The target is a stress-response A/B barrel domain-containing protein from Mycobacteriales.

Target sequence: MYRVTSLLHLMDGTDQLTRTATVTLLRSSAANIGAHRVLIEPTLPGVRNGGDILIHLQFDDVNHWNSVRSAFAAAVSAPVVQHIDQVEYEPGSLGVGADPSASVYRALLLSVTPGTSAELVRRFETELLRMPQFIESMSSWQLSEVLVAQGSSAWTHVWEQEFTDIDGLSGPYLAHPVHWAYVDKWFDPESPECIVRDRVCHSFCALDGALIGQVITGLTA

Starting minibinder: SEEEARARRFQEYLEEFFEAFLDGFAKHKKYRALAGSSPEAARKLQALIARKNELYALVKQLVENRKSDEKMAPVMATMRRVYAKIKAL

Structure prediction before any mutation:
Amino acid sequence: MYRVTSLLHLMDGTDQLTRTATVTLLRSSAANIGAHRVLIEPTLPGVRNGGDILIHLQFDDVNHWNSVRSAFAAAVSAPVVQHIDQVEYEPGSLGVGADPSASVYRALLLSVTPGTSAELVRRFETELLRMPQFIESMSSWQLSEVLVAQGSSAWTHVWEQEFTDIDGLSGPYLAHPVHWAYVDKWFDPESPECIVRDRVCHSFCALDGALIGQVITGLTA
Amino acid sequence: SEEEARARRFQEYLEEFFEAFLDGFAKHKKYRALAGSSPEAARKLQALIARKNELYALVKQLVENRKSDEKMAPVMATMRRVYAKIKAL
């Protein structure tokens, strides 16, 4: 599997009608691309460097993406689009919570400082992955290494989560003491353990049914 | 038993410690806003930063003790109450 996540930053002052028309046009263009899974939504209030439109595409493999990459690039190059943060990646191991309902998709694009040892990066990844089991509102999570980065930083990881609702992201997750235990020290520039560069893209949008959280359909015949 | 009494005293210590952390957190936000205007505010901010870094290790230890000891449920309940108070700030 191969994934592309793009955060489109529209020109300042773009009105709501133009934003809506842009999303509609992008969805029409995506129908011709033929990705296996498509999410194209305006971002919700509260994103940080998260853009105005979140795009998530899933392909069978990189060859499929390469066959449509130029068409996608053309579709997102409209004059109203000021800046794009984008990652291409193969998905990491999927975690699934007890409640499979998903109404919010969140992506965090982050960059680990170049030259950080592989051992320290693996510890960071391991600690991030310990946290979700304590968050009842997190229905799925996936930490992936970035293969191709574009935009305002050299993105190294994309941290994806799905939540049962927006309050579950903004309340229980971000301020939870477990988040302090396993996450904040890696991102806090005042922490001696900080390895994540200070520019991140924290983006989220509405979701109608699981995108990354796949129900294991182990129905036996 | 003496084990149960020790566990209760430890739980009370954690609650007091987390209340001090909430106060320090509120002061940290205040001093971060003021630090450019006063050498005293800057020194207090550095002290709060050092305390914050020590608290990261403590919170991690408490969470990991829950994973290794089924009797940590009251500790996790205390942390949830702290979370509710932080959300209210």

Every structure and effect described here is a computational prediction; no binding has been measured.

The first round makes N53→Q in helix 2 of the binder, where the asparagine hydrogen-bonds to the backbone of target E190. The mutation is expected to reduce affinity, so the starting design remains the parent. No reliable binding mode emerges; glutamine's extra methylene may put the amide out of register with that backbone.

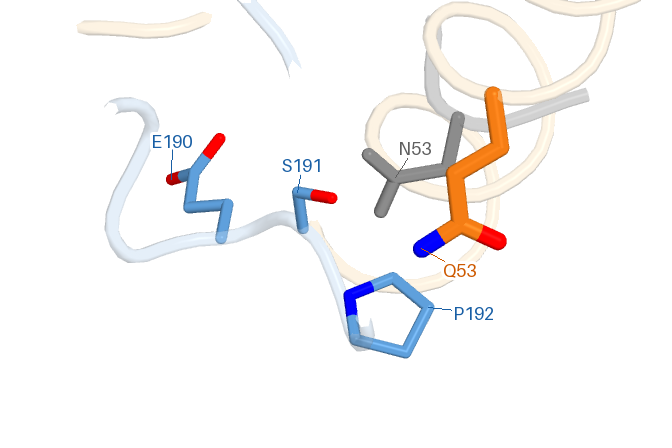
N53→Q beside target E190, S191 and P192, with the old side chain gray, the new one orange and target residues blue. Only one of the repeated predictions is pictured each time, with dashes for its possible hydrogen bonds; the discussion ignores those that don't recur across predictions.

Next is Y83→W in helix 3. The tyrosine lies against target G171, P172 and A175, hydrogen-bonding to the G171 backbone. Predicted affinity is essentially unchanged, and the parent stays. The indole rests on target A175 and W180, while binder R80 gains a hydrogen bond to target H176 and binder F21 leaves W180. These exchanges plausibly cancel.

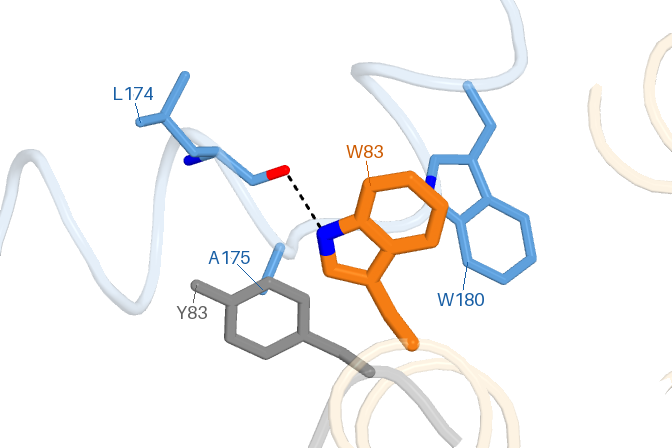
Y83→W near target L174, A175 and W180, with the old binder superimposed on the new pose.

Round three pairs I49→R with E54→Q in helix 2. I49 leans on target E190, whereas E54 has no consistent partner. Together they are expected to reduce affinity and are dropped. The binder cannot be placed with confidence, and neither mutation can be blamed individually.

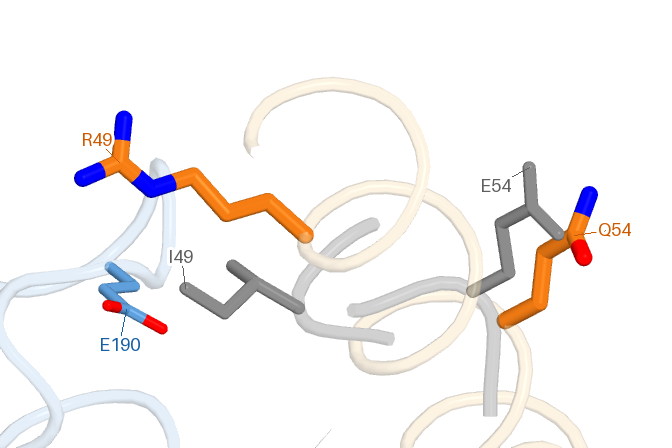
I49→R and E54→Q, shown with target E190.

K60→H alters a helix 2 lysine that forms a salt bridge with target E127 and touches Y182, but also sits near the target's positive K185. Affinity is expected to stay about level, so lysine is retained. In a shifted pose, histidine hydrogen-bonds to E127 and contacts target A181 and Y182. Relief of repulsion may offset the lost salt bridge.

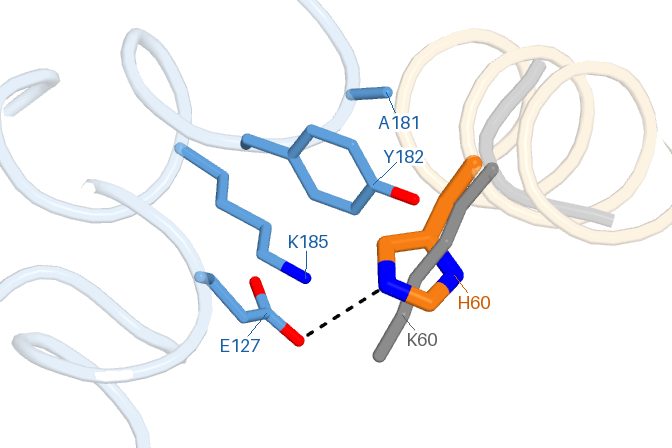
K60→H among target E127, A181, Y182 and K185.

Round five combines I49→K and K60→W, changing the residues that meet target E190 and E127, respectively. The prediction is reduced affinity, and the parent stands. Without a dependable model of the complex, the contacts offer no explanation.

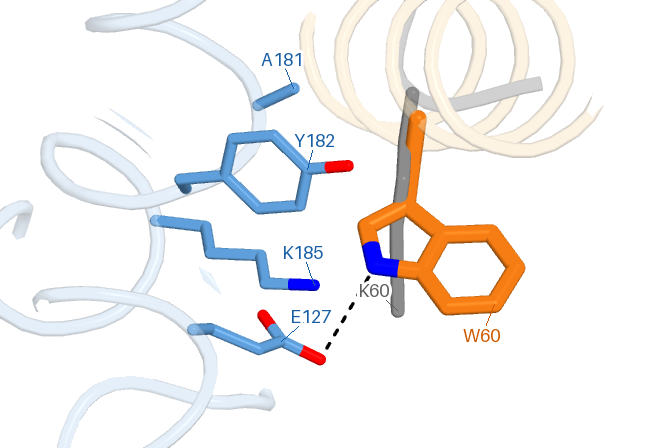
K60→W with target E127, A181, Y182 and K185.

In helix 1, R32→L replaces an arginine that only grazes target E190. This is expected to enhance affinity, and the variant becomes the parent. Leucine makes no lasting target contact, but binder Y56, V63 and R80 gain packing against target D188, V178 and P177, respectively, while binder F21 leaves target W180. The benefit looks indirect, perhaps through how the helices settle together.

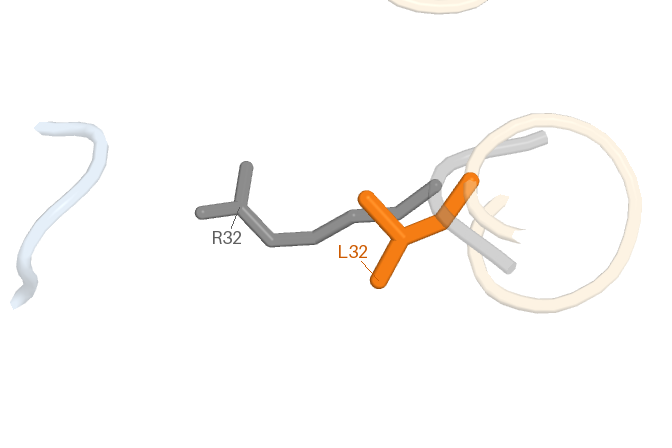
R32→L, with the old binder overlaid on the new pose and no target residue near enough to draw.

Round seven tries K60→V. In this parent the lysine pairs with target E127, touches A181 and lies near the target's like-charged R130 and K185. A large reduction in affinity is expected, and the mutation is set aside. No convincing pose remains, possibly because valine cannot make up for the salt bridge in this background.

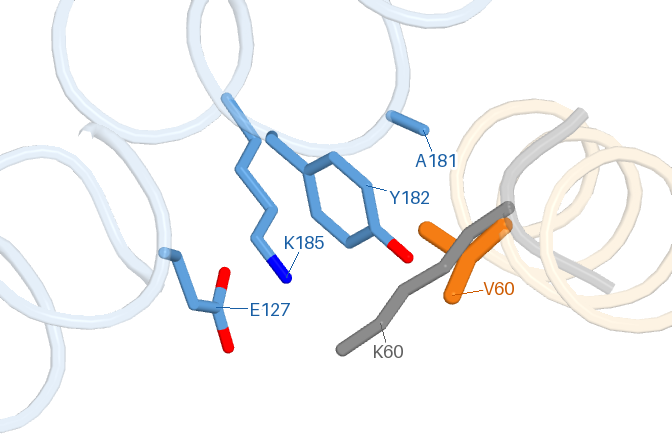
K60→V beside target E127, A181, Y182 and K185.

F18→K puts a charge in helix 1, where phenylalanine just brushes target W180. It is expected to reduce affinity and is not kept. The lysine reaches target L174 as the binder shifts, taking its L55 off target W180 and its M79 and R80 off target P177. That lost packing probably outweighs the new contacts.

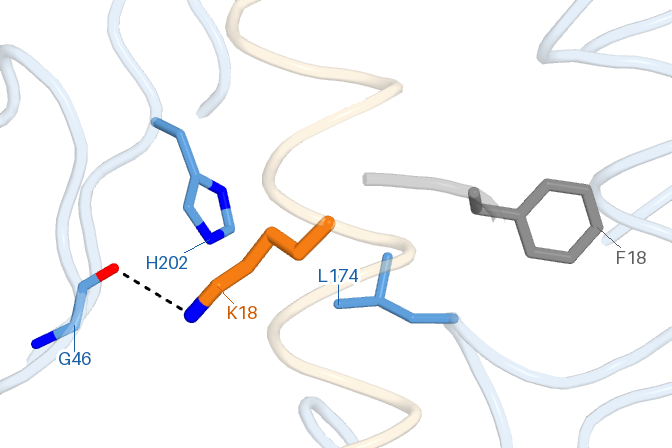
F18→K with target G46, L174 and H202, the old binder superimposed on the new pose.

With L55→I, a helix 2 leucine resting on target W180 becomes its isomer. Predicted affinity is sharply reduced, so leucine stays. Isoleucine still meets W180, but the pose moves: binder M79 replaces V82 against that ring, and binder R80 loses target P177. Branching nearer the backbone may disturb the fit between helices.

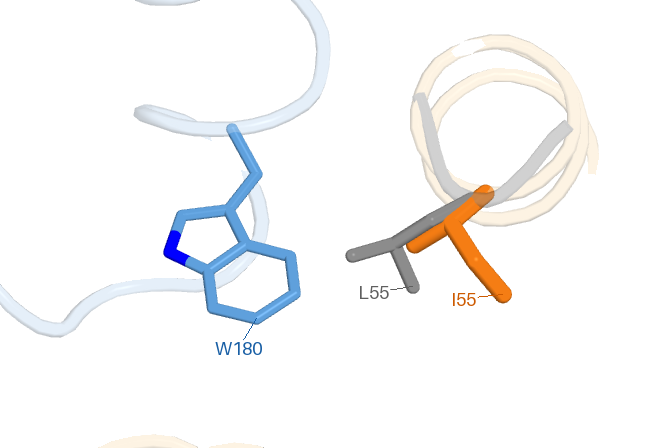
L55→I next to target W180.

Round ten makes P74→A in helix 3, at a position with no persistent target contact. The change is expected to reduce affinity and is discarded. Alanine also stays clear of the target, yet the binder shifts, gaining a salt bridge from its E19 to target R48 while losing packing on target P177 and W180. Proline may help position helix 3.

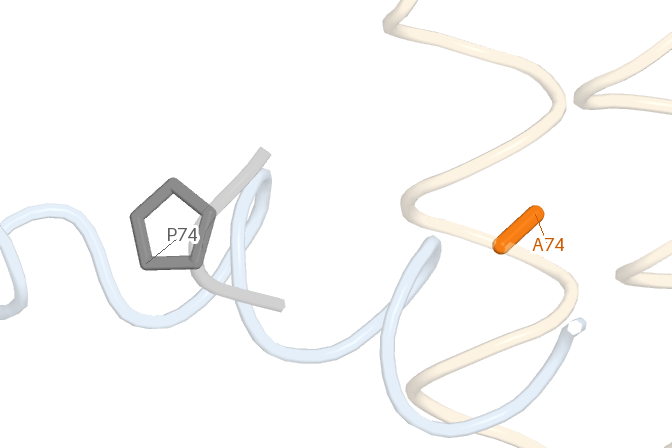
P74→A, with the old binder overlaid on the new pose and no target residue within drawing range.

K60→V is then combined with R66→H, replacing the partner of target E127 and a loop arginine with no regular target contact. The pair is expected to reduce affinity greatly, leaving the parent in place. The binding mode is uncertain, as with valine alone, so the histidine apparently offers no rescue.

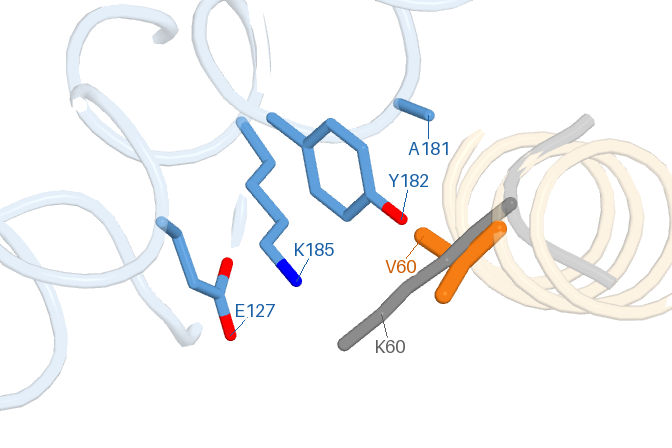
K60→V in the double mutant, with target E127, A181, Y182 and K185.

Round twelve combines K60→V with G24→L, replacing that same lysine and a helix 1 glycine with no regular target contact. This pair is expected to enhance affinity greatly, and both mutations enter the parent. The binder repositions, seating V60 against target A181 and Y182. Helix 1 brings F10, L14 and F17 onto target F134, V178 and P177, respectively, although some helix 2 packing is lost.

L24 itself makes no stable target contact, yet it is the only difference from round seven. Leucine favors a helix more than glycine does, and may brace helix 1 in an arrangement that suits valine at position 60. Its effect without that valine is untested.

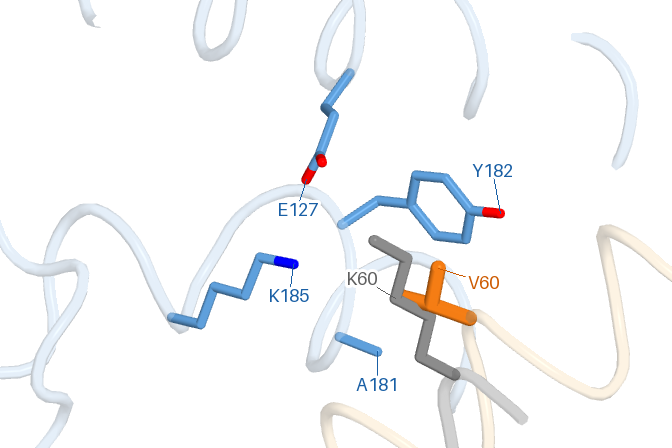
K60→V in the variant carrying G24→L, with target E127, A181, Y182 and K185.

L14→S and N53→S come next. The leucine sits against target V178, and the asparagine bonds to the backbone of target E190. Strongly reduced affinity is predicted, and neither is adopted. The serines only skim target P177 and P192, respectively, and binder E64 loses its hydrogen bond to target Y182. Both may be too short, though their effects cannot be separated.

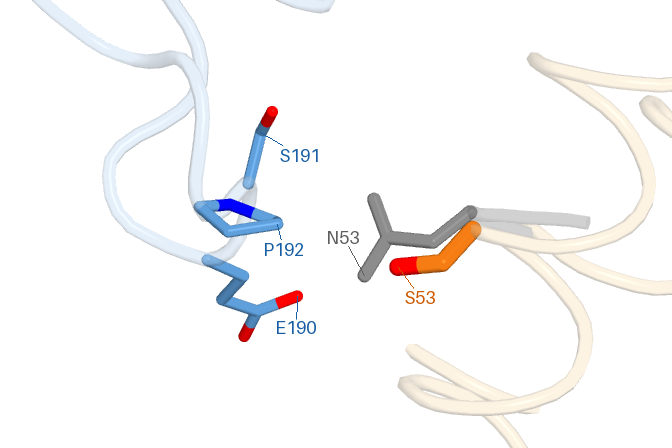
N53→S near target E190, S191 and P192.

V60→D introduces a carboxylate where valine contacts target A181 and Y182. It is expected to reduce affinity, so valine remains. Aspartate hydrogen-bonds to Y182 and still lies against it, but the A181 contact goes, as does binder E64's bond to Y182. The likely cost is giving up nonpolar packing merely to exchange one hydrogen bond for another.

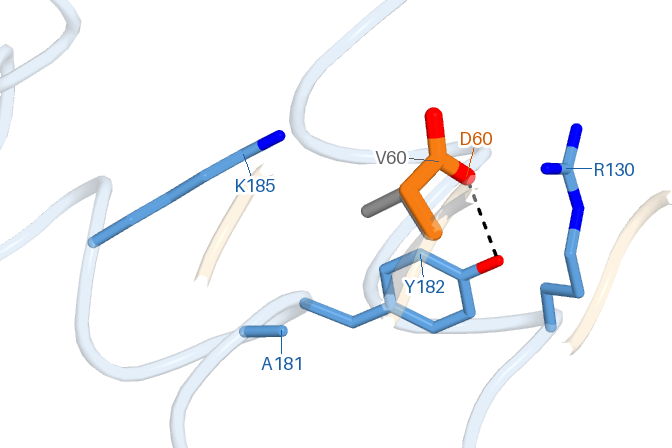
V60→D among target R130, A181, Y182 and K185.

Round fifteen joins F21→H to N53→S. In this parent F21 covers target P177 and W180, while N53 holds the backbone of target E190. The model points to a steep reduction in affinity, and the parent is kept. There is no trustworthy pose to inspect; a more polar ring, a shortened hydrogen-bond donor, or both could be responsible.

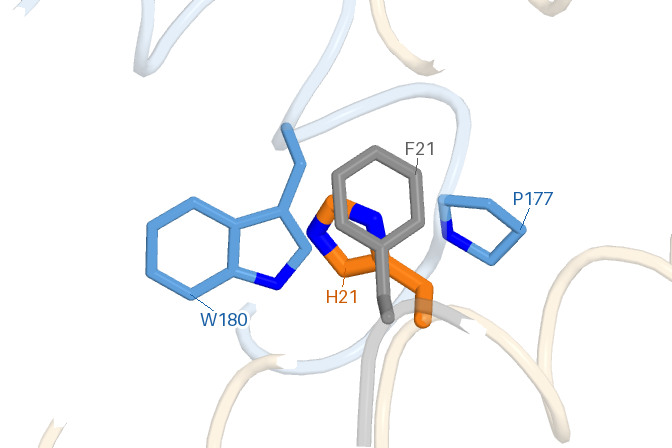
F21→H beside target P177 and W180.

V59→W and V60→L enlarge neighboring helix 2 residues. V59 nestles among target P177, V178 and A181, and V60 meets A181 and Y182. The combination is expected to reduce affinity substantially and is rejected. The binder finds no well-defined placement. Crowding is plausible, but cannot be assigned to either mutation alone.

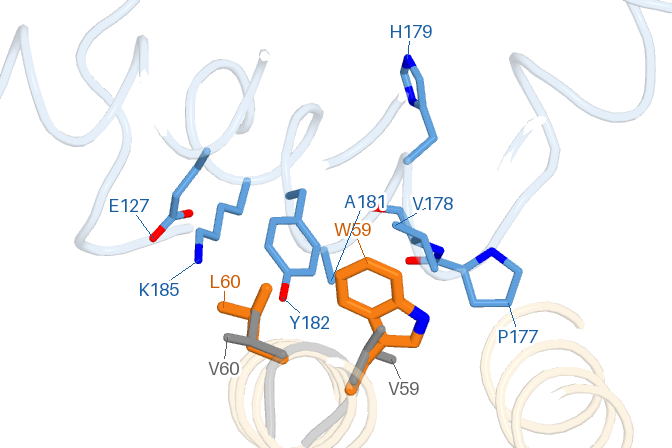
V59→W and V60→L overlaid on the parent's pose, with target residues including P177, V178, A181 and Y182.

The best design overall comes from round twelve and carries G24→L, R32→L and K60→V. Its interface is confidently modelled, and its predicted affinity is greatly enhanced over the start.

Final sequence: SEEEARARRFQEYLEEFFEAFLDLFAKHKKYLALAGSSPEAARKLQALIARKNELYALVVQLVENRKSDEKMAPVMATMRRVYAKIKAL

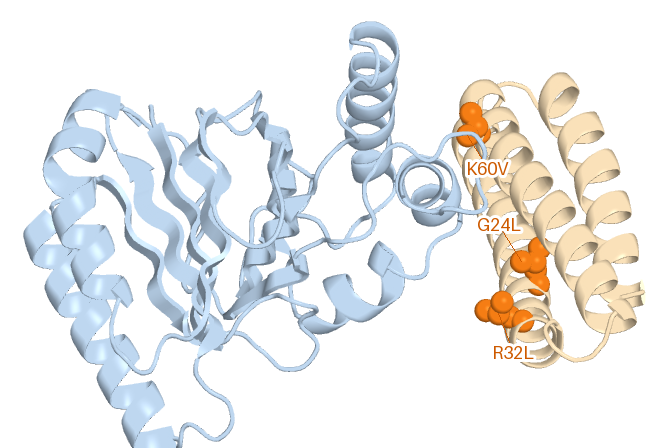
The final complex, with the target pale blue, the binder pale orange and side chains that differ from the start as orange spheres.

Against this target, the predictions favor a broad nonpolar face over its P177, V178, W180, A181 and Y182, extending to F134. Binder helix 1 supplies large hydrophobic side chains at F10, L14, F17, F18, F21 and F25, while helix 2 adds aromatic Y56 and compact valines at 59, 60 and 63. Leucines at binder positions 24 and 32 seem to help indirectly, and V60 is favored only alongside L24.

Polar contacts border this patch. Binder K52 pairs with target D188 and E190, Y56 hydrogen-bonds to D188, and binder H28, I49 and N53 gather around E190, with asparagine apparently the preferred length for reaching its backbone. At the other end, binder E64 engages target R130 and Y182, and binder R66 bonds to target Q133.

The predictions argue against lysine at binder position 18, aspartate at 60, isoleucine at 55 and alanine at 74. On the evidence of paired mutations only, they also discourage polar residues at 14 and 21, positive charge at 49, and extra bulk across 59 and 60.